# Mutational analysis of a minibinder against a LuxR family regulator

The target was a LuxR family transcriptional regulator from Bacillota.

Target sequence: MEQRKKELKEQYKQMKPEMGILMVTSLANNKHFLIAAPNLRGMENRIKFQLSMGSFPNRTLQQDWDAYGEGNFKIETLDTLEYSKDETKTDHREDLEELREIWIERFREEQKELY

Starting minibinder sequence: SDEELDAADLVKLKRLLKYIEKTIKKLEEENIAGNEEAFLNMADMVKDIEEAIEESEEKVENNPMSEETKELLEKVKEAFEKLVALFEEAKAKQ

Structure prediction before any mutation:
């Protein structure tokens, strides 16, 4: 039991998940929400769970999810960020947030609606 | 009021039960054997559900809750046990 739990944790630690920016799009009104994701696959699953539970931090997106349903939304990778070649750097959150802000600015310049 | 404190917990557990039931249906309808991405996605969903149950158990342990809420938590836990059994069965086919 302790060894099984350790084995599962080692399996996930040895995976180097892709990181980047996810985009949630509501097809009914073409609004977008951009999320910095240290784990793109895991964040997509987390977002779907939070929306299903009614606990997503963006209240307007939560309201649209409840009103239009899951089928109205598309979640896709907008951009990726490569891991630092410096193996001692294990925290890329600042780089991810900076990348997200660059995309936010670009969306505003392109007049794409944001949540 | 105890009813106001309990109302949000009831809604959360009702959503969680519905999510578990939807997840069970998805697992029964989709063959995840041999599909690493589908397997990892299901593992993430099971983990999220487990964490939500643990949070609810802690809340029930530390706060007064209606009998309806306690009964619903038990239904959620029973549904989760079914999901885990199905997931372990699918995992053995991997």
């Amino acid at each position: 039991m302790e060894q099984r739990k350790k084995e599962l944790k080692e399996q996930y630690k040895q995976m180097k998940p892709e990181m980047g920016i996810l985009m949630v799009t509501s097809l009914a009104n073409n609004k977008h929400f951009l999320i910095a994701a240290p784990n793109l696959r895991g964040m997509e699953n987390r977002i779907k769970f939070q929306l299903s539970m009614g606990s997503f931090p963006n209240r307007t997106l939560q309201q649209d999810w409840d009103a239009y349903g899951e089928g109205n939304f598309k979640i896709e990778t907008l951009d990726t960020l490569e891991y630092s070649k410096d193996e001692t750097k294990t925290d890329h959150r600042e780089d991810l947030e900076e990348l997200r802000e660059i995309w936010i600015e670009r969306f505003r310049e392109e007049q794409k609606e944001l949540y | 009021s105890d009813e106001e404190l309990d109302a949000a917990d009831l809604v959360k557990l009702k959503r969680l039960l519905k999510y578990i039931e939807k997840t069970i249906k998805k697992l029964e309808e989709e063959n995840i054997a041999g599909n690493e991405e589908a397997f990892l996605n299901m593992a993430d969903m099971v983990k999220d559900i487990e964490e939500a149950i643990e949070e609810s158990e802690e809340k029930v342990e530390n706060n007064p809750m209606s009998e309806e809420t306690k009964e619903l938590l038990e239904k959620v836990k029973e549904a989760f046990e079914k999901l885990v059994a199905l997931f372990e069965e699918a995992k053995a086919k991997q």

All structures and binding outcomes described here were predicted by computation rather than measured.

## 1. N41Y

The mutation N41Y, in the binder's second helix, was predicted to impair binding relative to the starting design. The asparagine had rested against target R41 and formed a hydrogen bond with target N45. Tyrosine lay against both residues, but its hydrogen bond to N45 now involved the backbone, and binder E36 gained a contact with target Y12. The added contacts brought no net benefit, which suggested that a small polar side chain suited this polar patch better than a bulky ring.

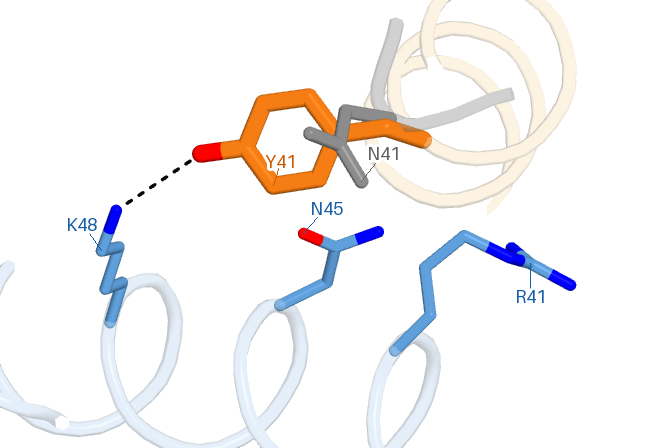
Binder mutation N41Y beside target R41, N45 and K48, with the old side chain in gray, the new one in orange and target residues in blue. Only one of the repeated predictions is pictured each time, with dashes for its possible hydrogen bonds; the text counts only contacts that most of the models share.

## 2. Y19N

With Y19N, in the first helix, predicted affinity was far lower than for the starting design. The tyrosine had lain against target F49 and S52, whereas the variant could not be placed on the target with confidence. Asparagine is shorter and more polar, so the loss of an aromatic surface beside F49 was a plausible cause.

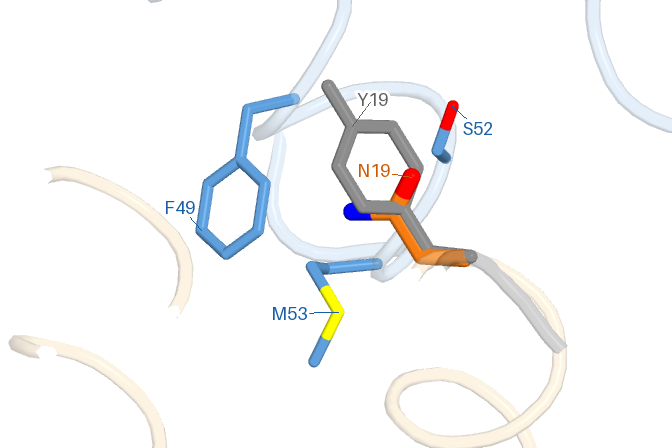
Y19N near target F49, S52 and M53, with the variant superimposed on the earlier design's pose.

## 3. N41D

The N41D variant ranked about level with the starting design and was not carried forward. Aspartate preserved the hydrogen bond to target N45 and formed a salt bridge with target R41, where asparagine had simply packed. The two side chains are nearly the same size, and the cost of drawing a charge out of water may have offset the new attraction.

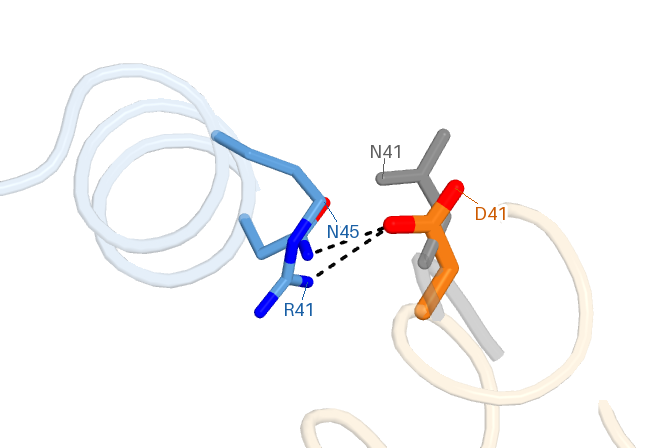
Binder mutation N41D with target R41 and N45.

## 4. R15K

R15K, in the first helix, was expected to give a much weaker binder. The arginine had formed a salt bridge with target D66, hydrogen-bonded to the backbone of target S52 and lain across target M53 and G54. No reliable binding pose emerged with lysine. Since both residues are positive, charge alone seemed insufficient, and the reach and flat, branched tip of arginine probably mattered.

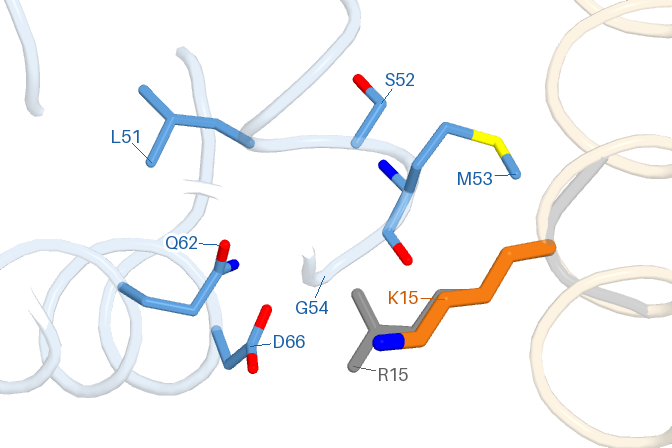
R15K near target S52, M53, G54 and D66, with the variant overlaid on the earlier design's pose.

## 5. A43V

Predicted affinity was essentially unchanged by A43V, in the second helix, and the starting design was retained. Neither alanine nor valine made a persistent contact with the target, so the extra nonpolar bulk apparently had nothing to add to the interface.

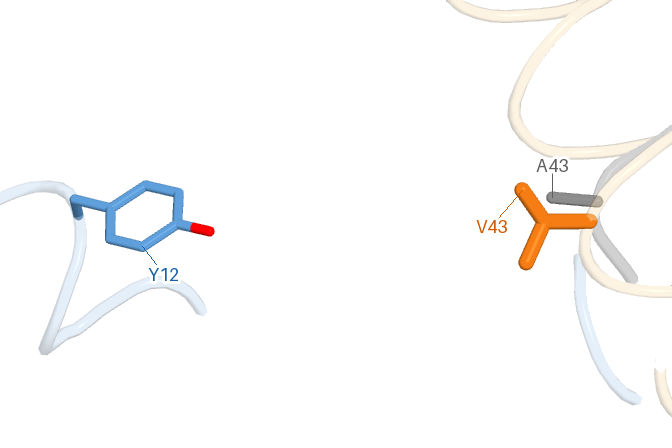
Binder mutation A43V, shown with target Y12.

## 6. A52I

The modelled interface deteriorated sharply with A52I, further along the second helix. Alanine had sat against target F49, but the isoleucine variant had no trustworthy placement on the target. Although a larger hydrophobic group can cover more of an aromatic ring, there may have been too little room here for a branched side chain. Without a dependable pose, crowding remained an inference.

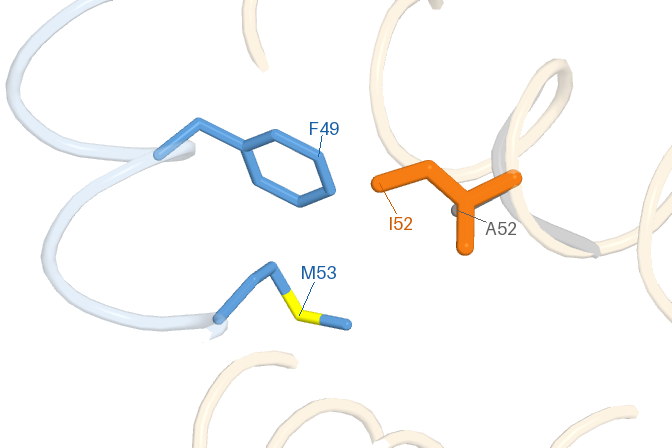
A52I near target F49 and M53, with the variant placed in the earlier design's pose.

## 7. L16F

L16F, in the first helix, ranked lower than the starting design. Phenylalanine touched target F49 and M53, as leucine had, but the binder shifted on the target. Binder R15 gained a hydrogen bond to the backbone of target L51, while the backbone hydrogen bond between binder L40 and target R41 was lost. The larger ring seemed to be accommodated at the expense of the fit along the second helix.

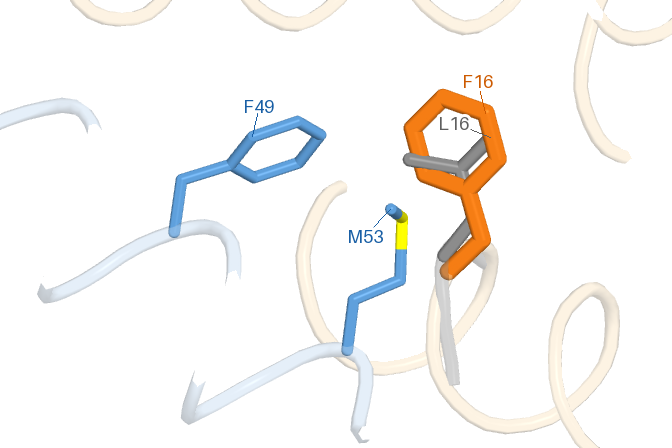
L16F with target F49 and M53, the previous binder being superimposed on the new pose.

## 8. K12N

Predicted affinity was lower with K12N, in the first helix. Lysine had packed against target M53, which asparagine only grazed, and binder R15 lost its hydrogen bond to the backbone of target S52. Lysine carries a long hydrocarbon stem beneath its charge, and this probably made a better neighbor for methionine than a short polar amide did.

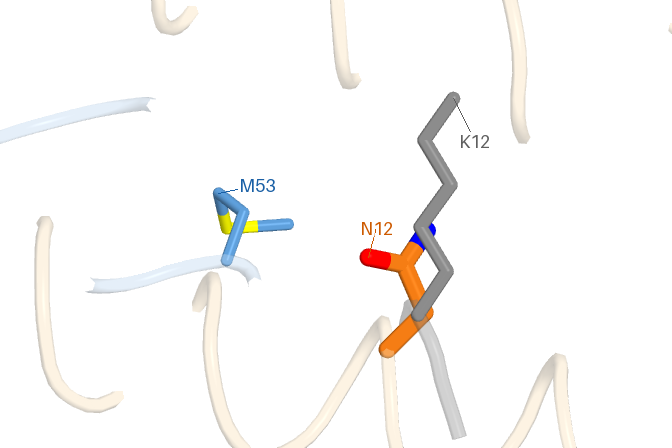
Binder mutation K12N next to target M53.

## 9. Y19F

Y19F was predicted to improve binding, and the variant became the best design so far. Phenylalanine lay against target F49 and S52 just as tyrosine had, so the contacts alone did not explain the gain. One possibility was that the tyrosine hydroxyl had been partly shielded from water without a good hydrogen-bonding partner. Together with Y19N, the result suggested that the nonpolar ring was the useful part of this residue.

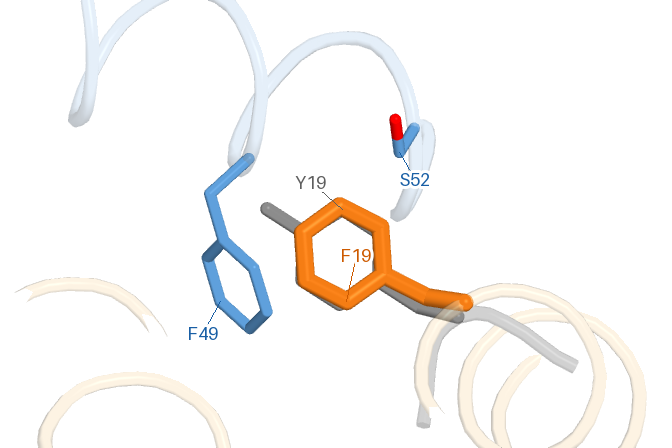
Binder mutation Y19F with target F49 and S52.

## 10. D48L

The modelled interface improved when D48L, in the second helix, was added to Y19F, and both mutations were carried forward. The aspartate had formed a salt bridge with target R46 in the starting design, but in the Y19F design it only rested against target F49. Leucine contacted target N45, R46 and F49, and binder M45 also came against target N45.

A carboxylate beside an aromatic ring, with no salt bridge to offset its burial, was probably a poor match. Leucine could instead offer a nonpolar surface both to the ring and to the hydrocarbon portions of the neighboring polar residues.

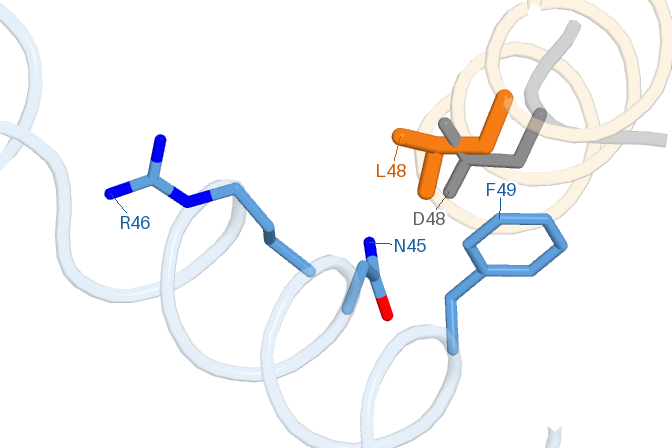
Binder mutation D48L among target N45, R46 and F49.

## 11. R15L

Introducing R15L into the Y19F/D48L design gave what was expected to be a weaker binder. In that background, arginine had contacted target M53 and G54 and paired with target D66. Leucine kept only the contact with M53, although a salt bridge appeared between binder E51 and target R46. That new pair apparently did not compensate for losing the arginine's interactions with G54 and D66.

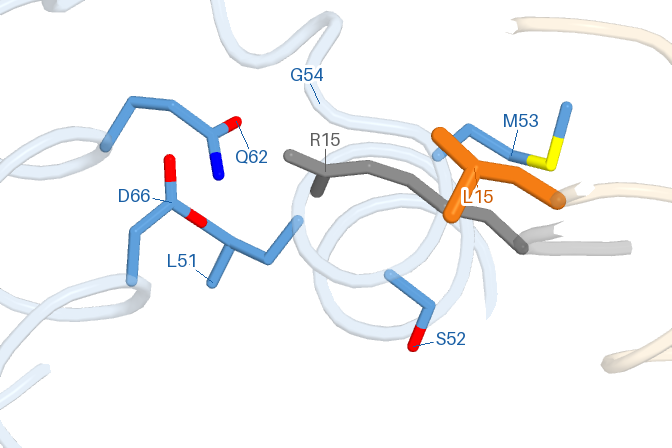
R15L and the surrounding target residues, including M53, G54 and D66.

## 12. K12F

K12F made little difference to predicted binding and was not adopted. In the best design so far, the lysine only brushed target M53. Phenylalanine made fuller contact with that methionine, and binder F19 reached it as well. Although the short polar asparagine had been unfavorable here, extra nonpolar coverage of M53 seemed to offer no advantage over lysine.

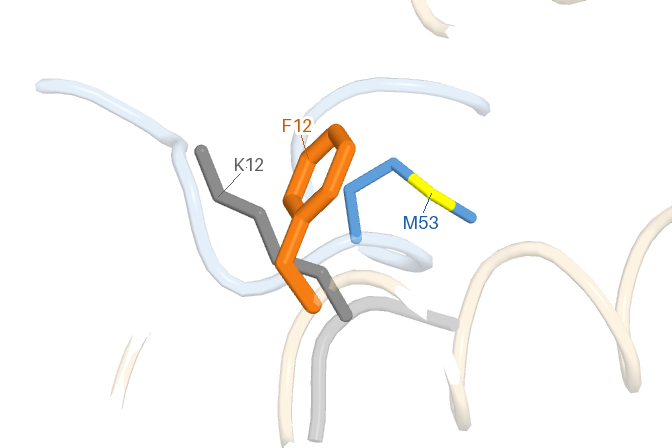
Binder mutation K12F beside target M53.

## 13. E37W

The E37W variant, altered near the start of the second helix, ranked lower than the best design so far. Glutamate had made no lasting contact with the target, whereas tryptophan lay against target R41, and binder N41 gained a hydrogen bond to the same arginine. These gains did not account for the outcome. Removing a negative charge near R41, or leaving a large ring partly exposed, may have cost more than the new contacts returned.

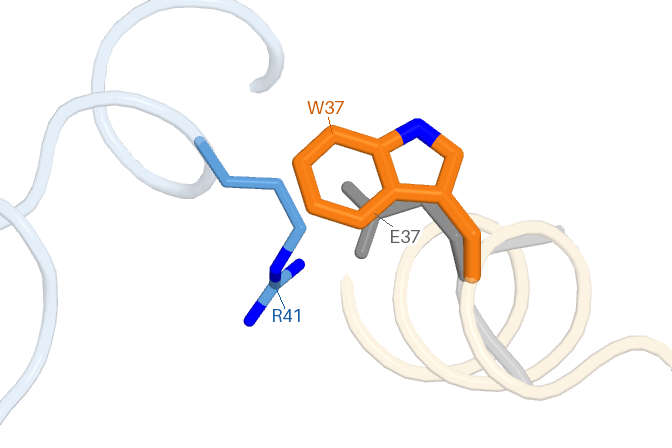
Binder mutation E37W with target R41.

## 14. R15K with Y19F/D48L

When R15K was tried in the Y19F/D48L design, predicted affinity was again far lower. This time the contacts could be compared: lysine still touched target M53, but lacked the arginine's contact with target G54 and its salt bridge to target D66. This supported the inference that engaging D66 depended on the geometry of arginine. The contacts at this position did not explain why lysine fared worse than leucine, which had lost the same partners.

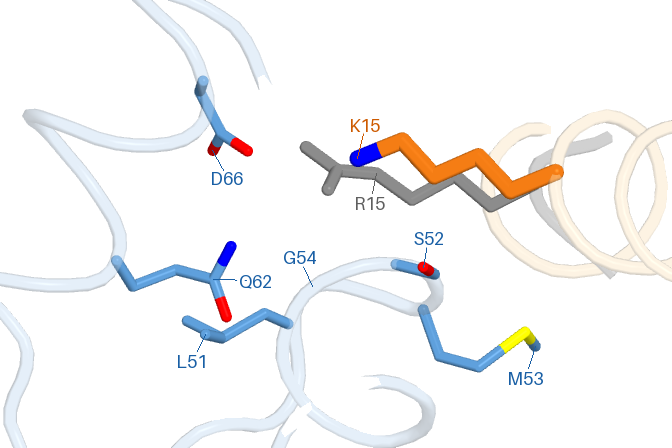
R15K in the Y19F/D48L binder, with target residues including M53, G54 and D66.

## 15. Q94F

Q94F, at the binder's C-terminus, left the ranking about the same and was not retained. Glutamine had made only a glancing contact with target K6, and phenylalanine found no consistent partner. This terminal loop position appeared to contribute little with either side chain.

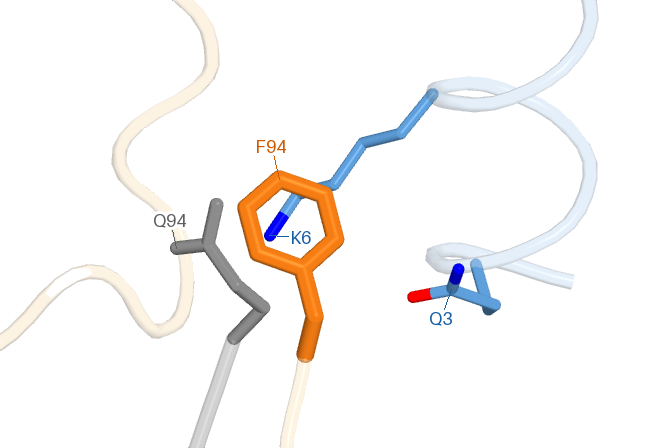
Binder mutation Q94F, shown with target Q3 and K6.

## 16. L48F

The L48F variant was expected to bind about as well as the best design so far, so leucine stayed. Phenylalanine met the same target residues, N45, R46 and F49, while binder N41 gained a hydrogen bond to target R41 and packing against target N45. Taken with D48L, this suggested that nonpolar character mattered more than exact shape at binder position 48.

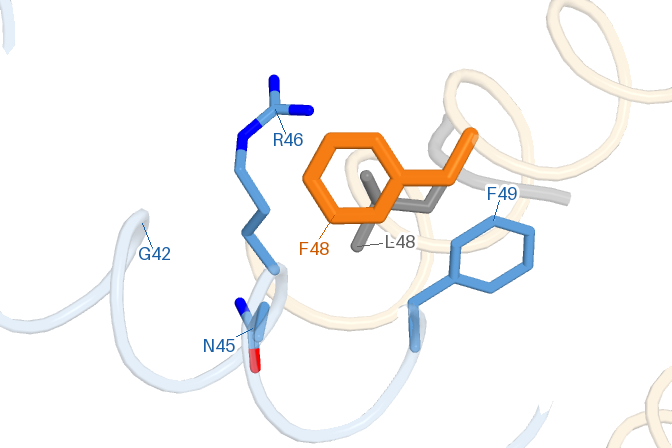
Binder mutation L48F with target G42, N45, R46 and F49.

## 17. D44E

D44E, in the second helix, was predicted to impair binding. Glutamate preserved the aspartate's salt bridge with target R41 and hydrogen bond to target N45, but no longer packed against N45. The backbone hydrogen bond between binder L40 and target R41 also disappeared, as it had with L16F. The extra methylene may have held the helix slightly away from the target, keeping the charge pair while loosening the fit around it.

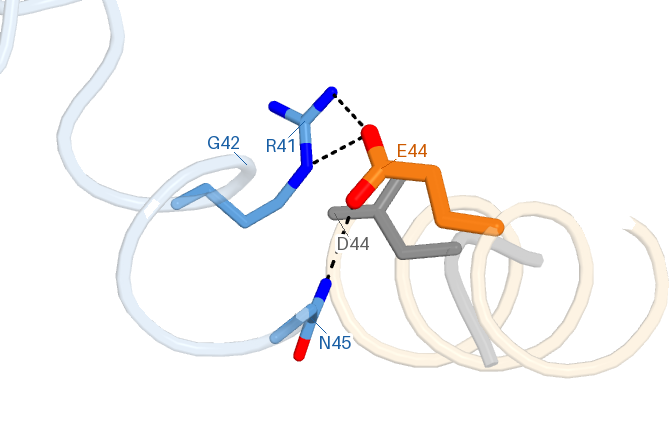
Binder mutation D44E beside target R41, G42 and N45.

## 18. M45F

Predicted affinity was higher with M45F, in the second helix, making Y19F/M45F/D48L the best design so far. Phenylalanine lay against target N45, as methionine had, and binder N41 now packed against that asparagine too. The flat, less flexible ring may have given N45 a firmer surface to rest on. The added N41 contact was unlikely to be the whole explanation, since it had also appeared with L48F without benefit.

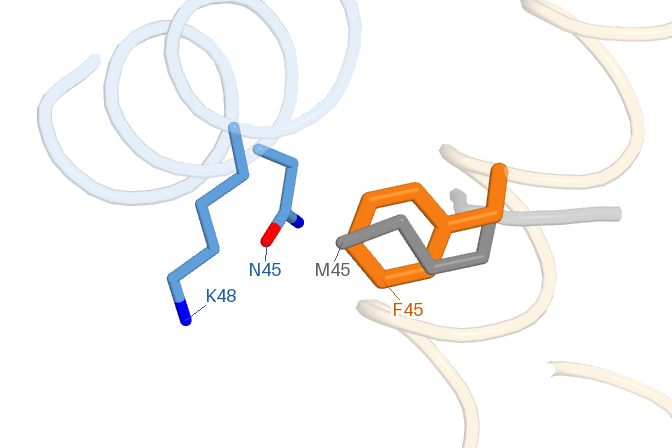
Binder mutation M45F with target N45 and K48.

## 19. E61K

The modelled interface neither improved nor deteriorated appreciably with E61K, at the far end of the second helix, and the mutation was not kept. Neither glutamate nor lysine engaged the target steadily, so the charge reversal was probably too remote to matter.

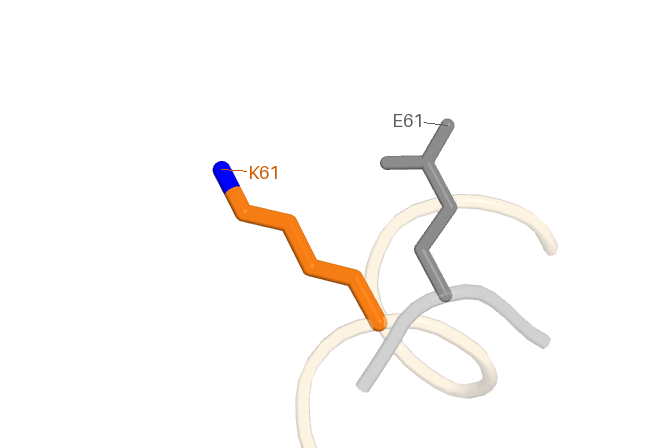
Binder mutation E61K, with no target residue near enough to be drawn.

## The final design and what the predictions favored

The best design overall carried Y19F/M45F/D48L. It ranked far higher than the starting design, and its interface was predicted with confidence.

Final sequence: SDEELDAADLVKLKRLLKFIEKTIKKLEEENIAGNEEAFLNMADFVKLIEEAIEESEEKVENNPMSEETKELLEKVKEAFEKLVALFEEAKAKQ

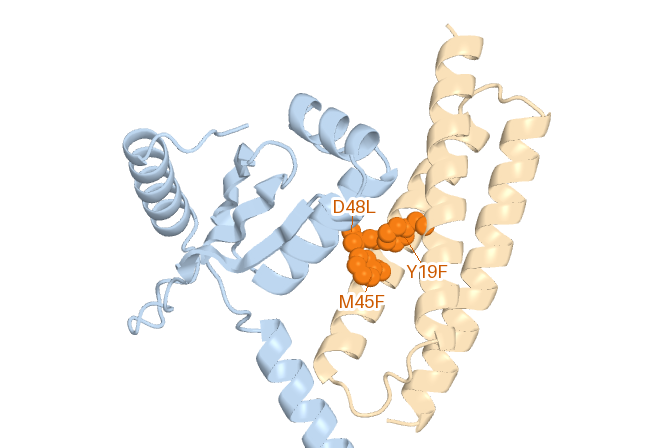
The whole final complex, with the target in pale blue, the binder in pale orange and side chains that differ from the starting design as orange spheres.

The predictions favored a well-fitted nonpolar surface over target F49 and M53. On the binder, this meant phenylalanine at position 19, leucine at 16, alanine at 52, and leucine or phenylalanine at 48. Size mattered as well as hydrophobicity, since phenylalanine at 16 and especially isoleucine at 52 were disfavored. At binder position 12, lysine and phenylalanine both served beside target M53, whereas asparagine did less well.

Around target R41 and N45, the predictions favored short polar binder residues, namely aspartate at 44 and asparagine or aspartate at 41, alongside phenylalanine at 45 and an intact backbone hydrogen bond from L40. Binder position 15 called for arginine, the only residue tried there that paired with target D66. The final model also had salt bridges from binder K22 to target E70 and from binder E36 to target K13, although neither was tested by mutation.

The changes to avoid in the binder, on these predictions, were replacing R15 even with lysine, removing the ring at 19, lengthening D44, enlarging L16 or A52, and placing bulky aromatics at 37 or 41. The mutations tried at 43, 61 and 94 offered nothing. Every predicted gain came from fitting a nonpolar side chain to a position that already touched target N45 or F49.